The starting design was a 117-residue nanobody that sat against a largely helical surface of its target, a peptidase C39 domain-containing protein from the Patescibacteria group.

Target sequence: MRSVSQKDNLGCGIACIAFILKRDYLEISSVLGRFKANNEGFNCKELSEILYKFGFVYSYKYLRPHLKRGIYKNGVIVFVKRSKKYPSGHYLVRWNNLWMDPWINFLQNKKISEAKSCFRRRLPGMPIYGIFPSTERLV

Starting nanobody: EVQLVESGGGLVQPGGSLTLSCAASGFTLSRFVNAWYRQAPGKKRELVAFITAIGSTSYMDSVKGRFTISRDNAKNSVYLQMNSLRAEDTAVYYCAAWRPRSRDDSWGQGTLVTVSS

Predicted structure:
Amino acid sequence: MRSVSQKDNLGCGIACIAFILKRDYLEISSVLGRFKANNEGFNCKELSEILYKFGFVYSYKYLRPHLKRGIYKNGVIVFVKRSKKYPSGHYLVRWNNLWMDPWINFLQNKKISEAKSCFRRRLPGMPIYGIFPSTERLV
Amino acid sequence: EVQLVESGGGLVQPGGSLTLSCAASGFTLSRFVNAWYRQAPGKKRELVAFITAIGSTSYMDSVKGRFTISRDNAKNSVYLQMNSLRAEDTAVYYCAAWRPRSRDDSWGQGTLVTVSS
Repeated sequence: MRSVSQKDNLGCGIACIAFILKRDYLEISSVLGRFKANNEGFNCKELSEILYKFGFVYSYKYLRPHLKRGIYKNGVIVFVKRSKKYPSGHYLVRWNNLWMDPWINFLQNKKISEAKSCFRRRLPGMPIYGIFPSTERLV
Repeated sequence: EVQLVESGGGLVQPGGSLTLSCAASGFTLSRFVNAWYRQAPGKKRELVAFITAIGSTSYMDSVKGRFTISRDNAKNSVYLQMNSLRAEDTAVYYCAAWRPRSRDDSWGQGTLVTVSS
């Protein structure tokens, strides 16, 4: 699967959804809300509801210690907590033993027009929420 | 075999209306996301509207309030009602079904819409 770069400042959650749907970022964001993706962002509840509309049953949970062991399954989205490094937090999605990062070069280049995606081995911060597939085959 | 066939394109004046139809054979449309795309000369193909398996719809900003996507499950067909047409809506319109377990999405061959005075 191809990594998906976010094109809006707070669009990392939408990029994770586009990745799961095997669609381009602009394809999905143009119909889900570019203004919200650039100005407000999406919380875990909103992302799970969007996935449900596409036939993917997800639930979100605060990552207590024993749940952190469960984030390494394909299609799990994690929210990395807010920090100096990521003032708004960050979403990544697990795939094939790696993390798809919608803005892997954020620390080197904060210009959204130059954001690049890639797969990374380690999360760039502490995961505090997970958005988990509740069943693998709703559709 | 899996097919999508578009119809309903043509020449129309600005402010006019057209209804595009897309009939599917060989699979059940309502199990997939059904989408209309368009490609104007010299431009990249763009997503216009989609309807999900559970019936939720979404539209690109420039067509909101003018275009309506719908699906008739009994006819295994999806439609695009286009109202208040503008010159910039001129394009070849494609029906697609998102097939995540397939190698590729299913695509029709396209139907030309020309908006000209």

Residues are numbered sequentially along each chain, not by an antibody scheme. All structures and binding outcomes here were computed, not measured.

In the binder's CDR2 loop, Phe50, Thr52, Ile54 and Ser56 covered a patch formed by target Val31, Tyr52, Lys53 and Phe54. In CDR3, Trp98 lay against target Arg23, Ile28 and Phe54, the Pro100 backbone hydrogen-bonded to target Lys22, and Asp105 formed a salt bridge with target Arg23. Framework residues Tyr37 and Leu47 both met target Glu27. Each candidate added mutations to the working design, the best nanobody up to that point, and was compared with it.

## Candidate 1: positions 50 and 105

Mutating Phe50 to Leu and Asp105 to Tyr moved predicted binding downward. Phe50 had rested on target Val31 and Phe54, while Asp105 had paired with target Arg23. Tyrosine cannot supply that negative charge, a plausible cause, but the candidate had no reliable pose in which to check this. Neither mutation was kept.

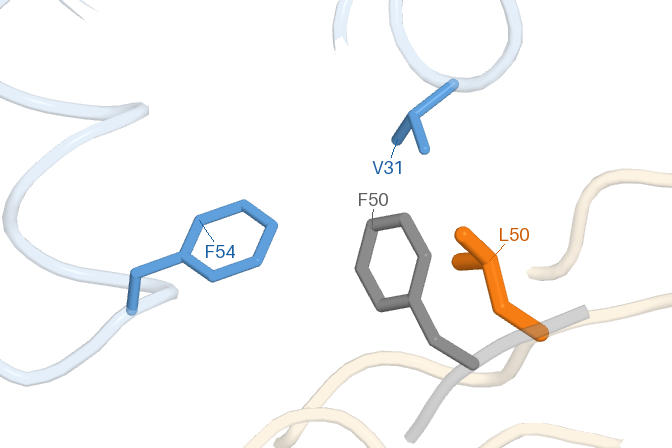
Phe50 to Leu beside target Val31 and Phe54, with the old side chain gray, the new one orange and target residues blue, as in all close-ups. Dashes in these pictures mark polar contacts in a single prediction; the text counts only contacts that most of the models share.

## Candidate 2: positions 33 and 100

With Val33 to Tyr and Pro100 to Asp, modelled binding worsened. Val33 had only grazed target Phe54, and the Pro100 backbone had bonded to target Lys22. The new placement was uncertain. Tyrosine may have been too bulky, or losing proline's rigid ring may have loosened CDR3.

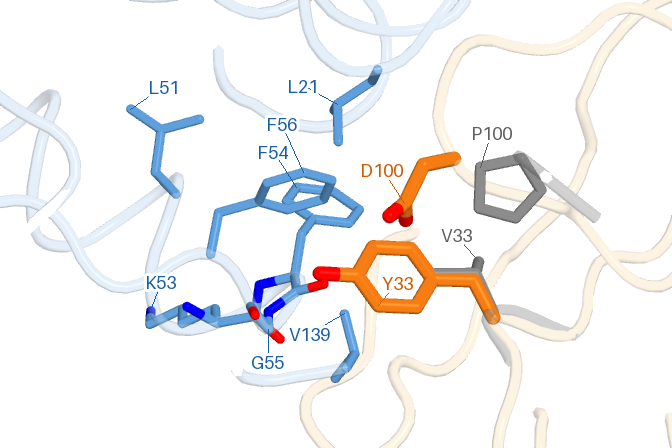
Val33 to Tyr and Pro100 to Asp, laid onto the earlier pose near target Leu21, Lys53, Phe54 and Phe56.

## Candidate 3: positions 58 and 98

Predicted affinity decreased sharply after Ser58 to Ala and Trp98 to Gln. Ser58 had scarcely reached target Val31 and Leu32, whereas Trp98 had spanned target Arg23, Ile28 and Phe54. No dependable complex emerged, but trading a broad aromatic ring for a flexible polar chain seemed the likelier cause.

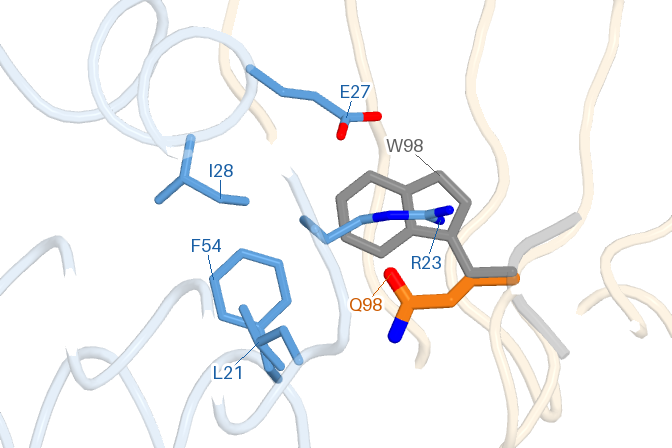
Trp98 to Gln, overlaid on the earlier pose with target Arg23, Ile28 and Phe54.

## Candidate 4: positions 52 and 98

For Thr52 to Pro with Trp98 to Phe, computed binding strength shrank greatly. Thr52 had touched target Lys53 and Phe54 and hydrogen-bonded to the former's backbone. Proline has no hydrogen-bond donor, and phenylalanine covers less area than tryptophan. Either loss could explain why the binder found no clear position.

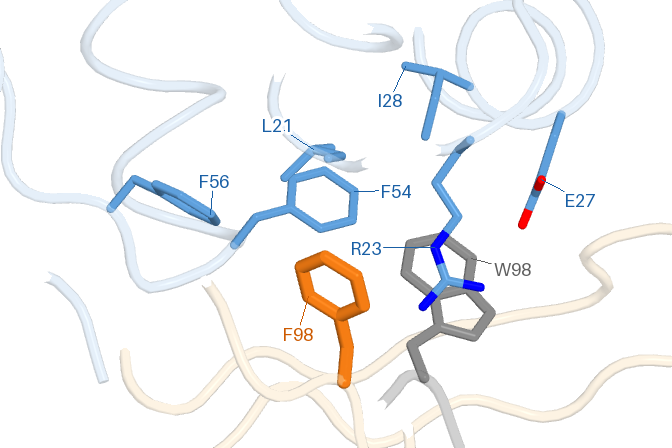
Trp98 to Phe among target Leu21, Arg23, Ile28 and Phe54.

## Candidate 5: positions 52 and 98 again

The complex bearing Thr52 to Pro and Trp98 to Tyr was predicted to be far looser than the working design's. Tyrosine offered a ring and a polar group where tryptophan had met target Arg23, Ile28 and Phe54, yet the pose was unresolved. With proline also present, tyrosine's own effect could not be separated.

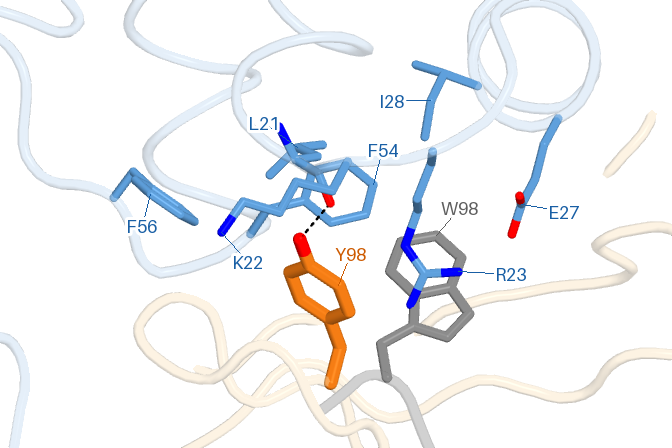
Trp98 to Tyr near target Lys22, Arg23, Ile28 and Phe54.

## Candidate 6: positions 50, 54 and 59

Phe50 to Val, Ile54 to Leu and Tyr59 to Arg together brought an increase in predicted binding. The smaller Val50 kept contact with target Phe54 but gave up target Val31. Leu54 stayed on target Tyr52 and exchanged target Lys53 for the hydrophobic Leu138. Arg59, like the tyrosine before it, only skimmed the surface. These contacts did not clearly explain the gain. The candidate became the working design.

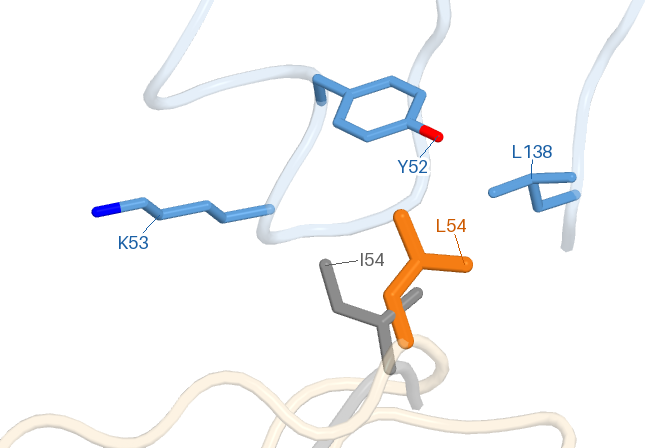
Ile54 to Leu beside target Tyr52, Lys53 and Leu138.

## Candidate 7: positions 33 and 98

Val33 to Met with Trp98 to Tyr sent modelled binding steeply downward. In the working design, both original side chains leaned on target Phe54. Lengthening one and shrinking the other may have spoiled the fit around that ring, although the candidate could not be placed with confidence.

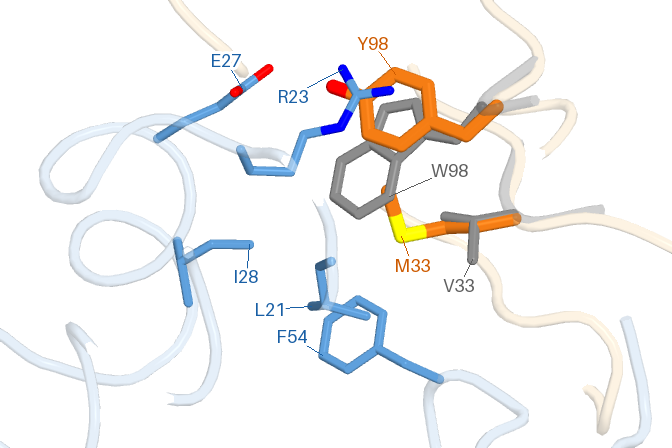
Trp98 to Tyr and Val33 to Met, superimposed on the earlier pose beside target Arg23, Ile28 and Phe54.

## Candidate 8: positions 33 and 98 again

When Val33 to Tyr accompanied Trp98 to Gln, predicted binding worsened greatly. No trustworthy pose remained. If a ring at binder position 33 could replace any of the packing that Trp98 had provided against target Phe54, this pair showed no sign of it.

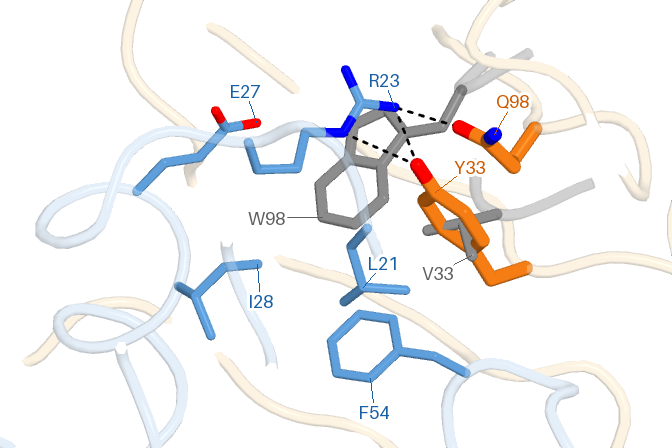
Trp98 to Gln and Val33 to Tyr with target Arg23, Ile28 and Phe54.

## Candidate 9: positions 98 and 101

Computed affinity fell far below the working design's following Trp98 to Gln and Arg101 to Tyr. Arg101 had merely brushed target Val139, so it had little contact to lose. The new arrangement was uncertain, but suspicion again fell on removing the tryptophan.

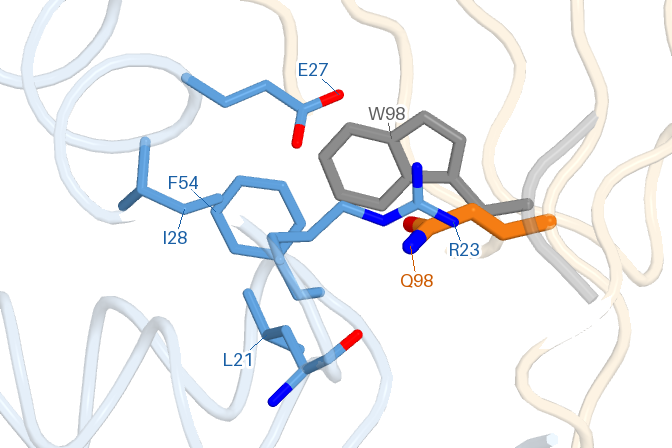
Trp98 to Gln, placed on the earlier pose among target Arg23, Glu27, Ile28 and Phe54.

## Candidate 10: positions 54 and 101

With Leu54 to Ile and Arg101 to Gly, predicted binding strength grew greatly. Ile54 regained target Lys53 while holding target Tyr52 and Leu138. The Gly101 backbone made two hydrogen bonds, one with the backbone of target Leu21 and one to target Lys22. Glycine allows backbone angles that other residues resist, which may have let the loop approach more closely.

Elsewhere, binder Pro100 traded its bond to target Lys22 for contact with target Phe54 and Phe56, and binder Leu47 gained a backbone hydrogen bond to target Ser30. Binder Val50 left target Phe54, and binder Trp98 left target Ile28. Both mutations were carried forward, their separate shares unknown.

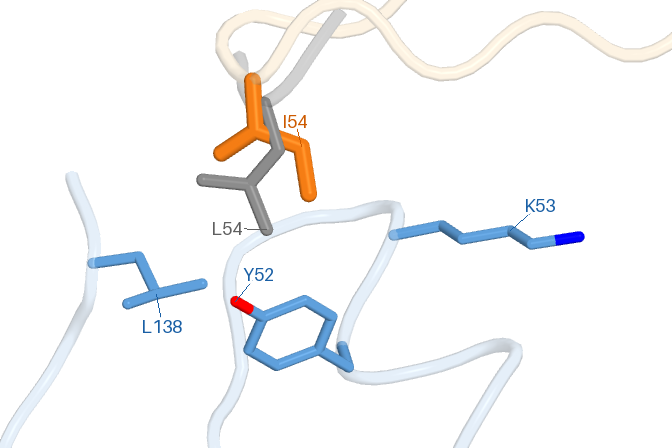
Leu54 to Ile against target Tyr52, Lys53 and Leu138.

## Candidate 11: positions 56 and 59

The complex carrying Ser56 to Ala and Arg59 to Tyr was predicted to be tighter. Ala56 lay against target Lys53 as serine had, and Tyr59 remained at the fringe of target Ser30 and Val31. A methyl group may suit lysine's hydrocarbon stem, but the unchanged contacts gave no clear explanation. Both mutations entered the working design.

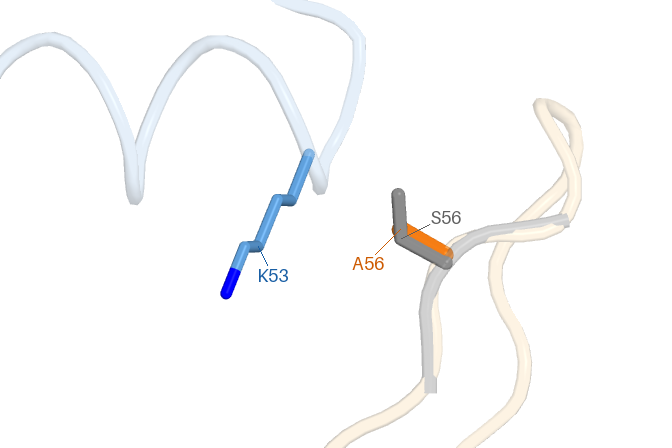
Ser56 to Ala next to target Lys53.

## Candidate 12: positions 56 and 57

Ala56 to Asp and Thr57 to Trp produced a decrease in expected binding. Asp56 still touched target Lys53 but formed no salt bridge, and Trp57 reached that lysine no better than threonine had. Aspartate may have paid the cost of shedding water without gaining a charge pair in return.

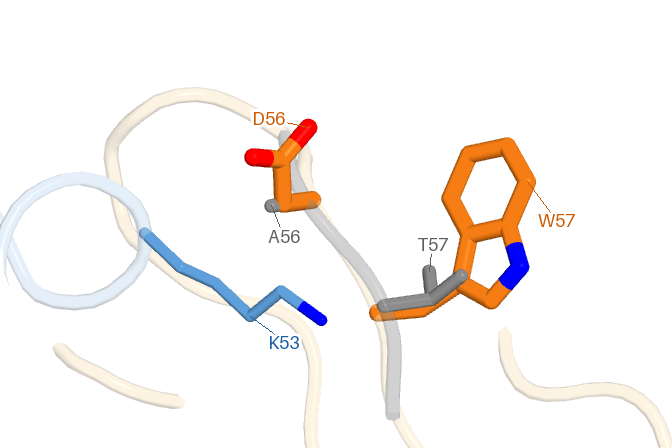
Ala56 to Asp and Thr57 to Trp around target Lys53.

## Candidate 13: positions 54 and 100

Ile54 to Gln with Pro100 to Val pushed predicted binding far downward. Gln54 hydrogen-bonded to the backbone of target Gly55 and kept target Leu138, but lost target Tyr52 and Lys53. Val100 retained proline's aromatic partners and added target Leu21. The new contacts apparently could not offset lost packing at position 54, lost rigidity at position 100, or both.

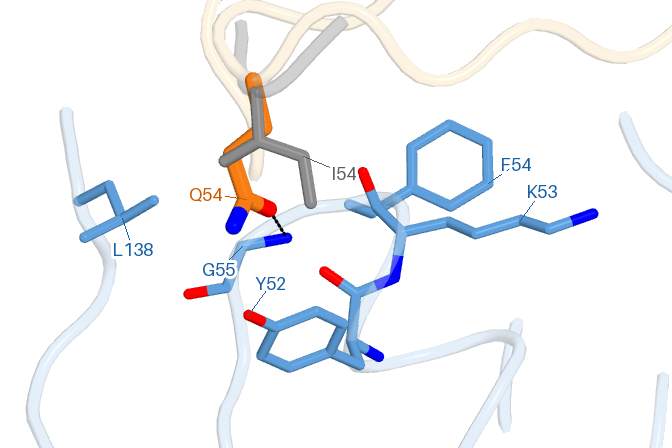
Ile54 to Gln with target Tyr52, Lys53, Gly55 and Leu138.

## Candidate 14: positions 56 and 101

After Ala56 to Ser and Gly101 to Arg, modelled binding became much worse. Ser56 stayed on target Lys53, but Arg101 lost glycine's bonds to target Leu21 and Lys22 and brought its positive charge close to target Arg137. Binder Pro100 also slipped off target Phe54 and resumed its bond to target Lys22. This partial reversal of candidate 10's rearrangement pointed to position 101, though serine may have contributed.

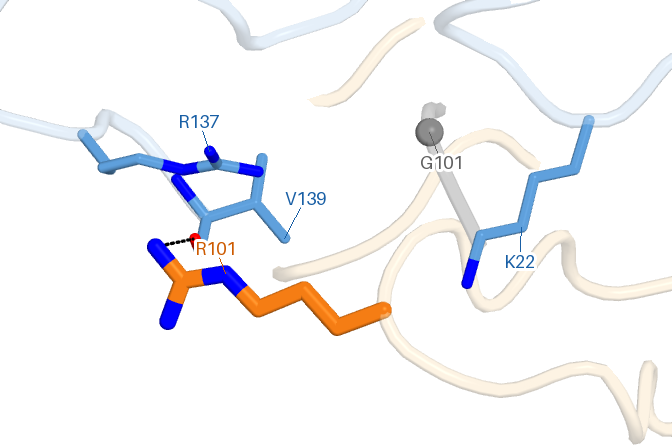
Gly101 to Arg near target Lys22, Arg137 and Val139, with the old binder laid onto the new pose.

## Candidate 15: positions 52, 98 and 100

Following Thr52 to Pro, Trp98 to Tyr and Pro100 to Ala, predicted affinity dropped steeply. All three original residues had touched target Phe54, so the mutations probably disturbed its packing from several sides at once. No credible pose was available to apportion the loss.

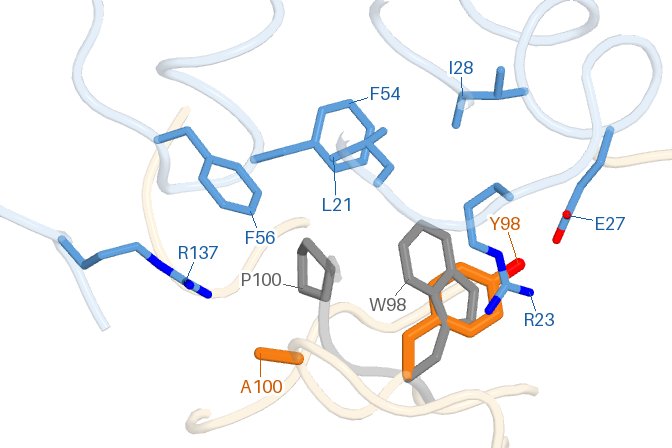
Trp98 to Tyr and Pro100 to Ala, overlaid on the earlier pose with target Arg23, Phe54 and Phe56.

## Candidate 16: positions 98 and 101 again

For Trp98 to Phe with Gly101 to Arg, computed binding strength shrank severely. Trp98 had rested on target Arg23 and Phe54, and Gly101 had bonded to target Leu21 and Lys22. The binder's position became ill-defined, perhaps because two CDR3 footholds had been weakened together.

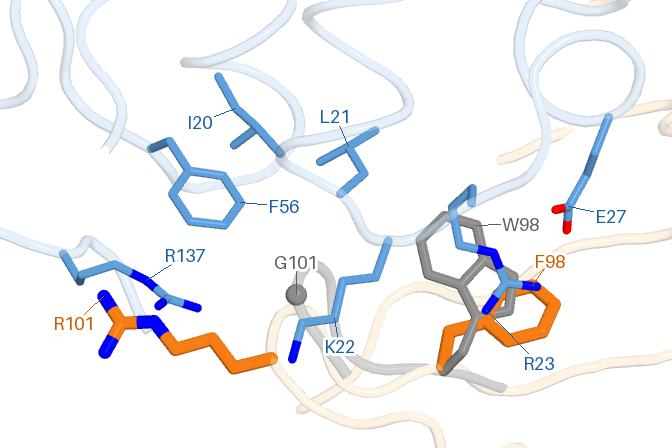
Trp98 to Phe and Gly101 to Arg, set on the earlier pose beside target Leu21, Lys22, Arg23 and Arg137.

## Candidate 17: positions 54, 57 and 102

The complex with Ile54 to Trp, Thr57 to Trp and Ser102 to Val was expected to be much looser. Trp54 lay on target Lys53 and Phe54, leaving target Tyr52 and Leu138, while Trp57 and Val102 made no lasting contact. The binder shifted, and its Thr52 and Leu47 lost their hydrogen bonds. The large ring at position 54 may have forced that movement.

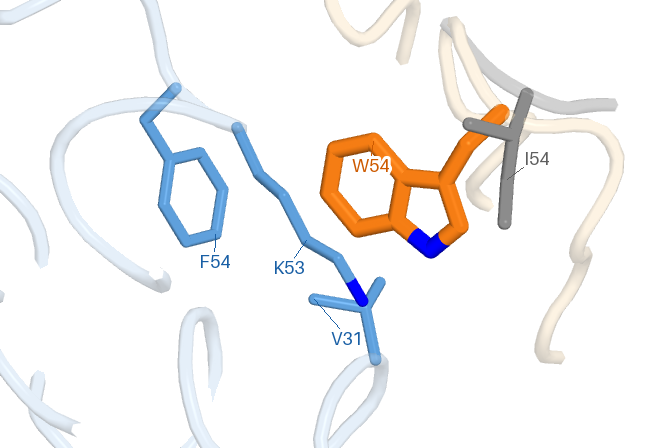
Ile54 to Trp near target Val31, Lys53 and Phe54, with the old binder superimposed on the new pose.

## Candidate 18: positions 52 and 102

Thr52 to Tyr and Ser102 to Tyr gave a large decrease in predicted binding. Ser102 had only skirted target Leu21, Lys22 and Arg23, whereas Thr52 had bonded to the backbone of target Lys53. Tyrosine's hydroxyl sits much farther from the main chain and probably could not preserve that bond, though the pose was too uncertain to tell.

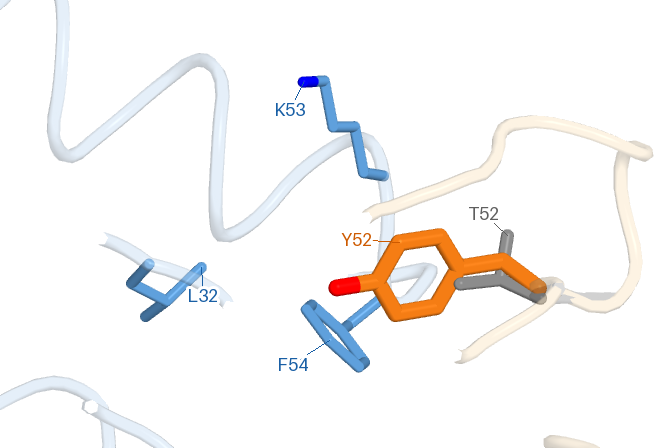
Thr52 to Tyr, laid onto the earlier pose beside target Leu32, Lys53 and Phe54.

## What the predictions favored

Candidate 11 was the best overall, with predicted binding far better than the start's and a confidently modelled interface. Its net mutations were Phe50 to Val, Ser56 to Ala and Arg101 to Gly.

Final nanobody: EVQLVESGGGLVQPGGSLTLSCAASGFTLSRFVNAWYRQAPGKKRELVAVITAIGATSYMDSVKGRFTISRDNAKNSVYLQMNSLRAEDTAVYYCAAWRPGSRDDSWGQGTLVTVSS

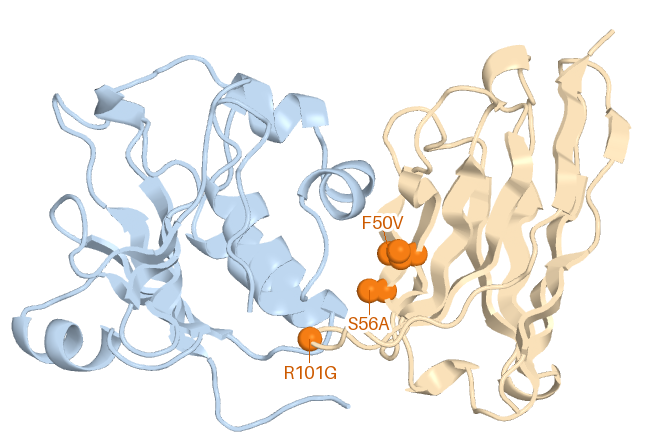
The whole final complex, with the target pale blue, the binder pale orange and side chains that differ from the start as orange spheres.

The predictions favored a binder that surrounded target Phe54 with Val33, Thr52, Trp98 and Pro100. The case for tryptophan's broad ring was the most consistent: every candidate replacing Trp98 fared far worse, even with another aromatic, although each also carried other mutations.

In CDR2, they favored a compact hydrogen-bonding threonine at position 52, a branched hydrophobic residue at 54, and a small neutral one at 56 beside target Lys53. In CDR3, they favored rigid Pro100 followed by flexible Gly101, whose backbone could reach target Leu21 and Lys22. The best design also kept acidic Asp105 opposite target Arg23, and framework Tyr37 and Leu47 against the helix bearing target Glu27.

The binder changes to avoid, all judged in combination, were smaller rings or glutamine at 98, larger residues at 33, proline or tyrosine at 52, glutamine or tryptophan at 54, aspartate at 56, replacement of Pro100, and a positive charge at 101 near target Arg137.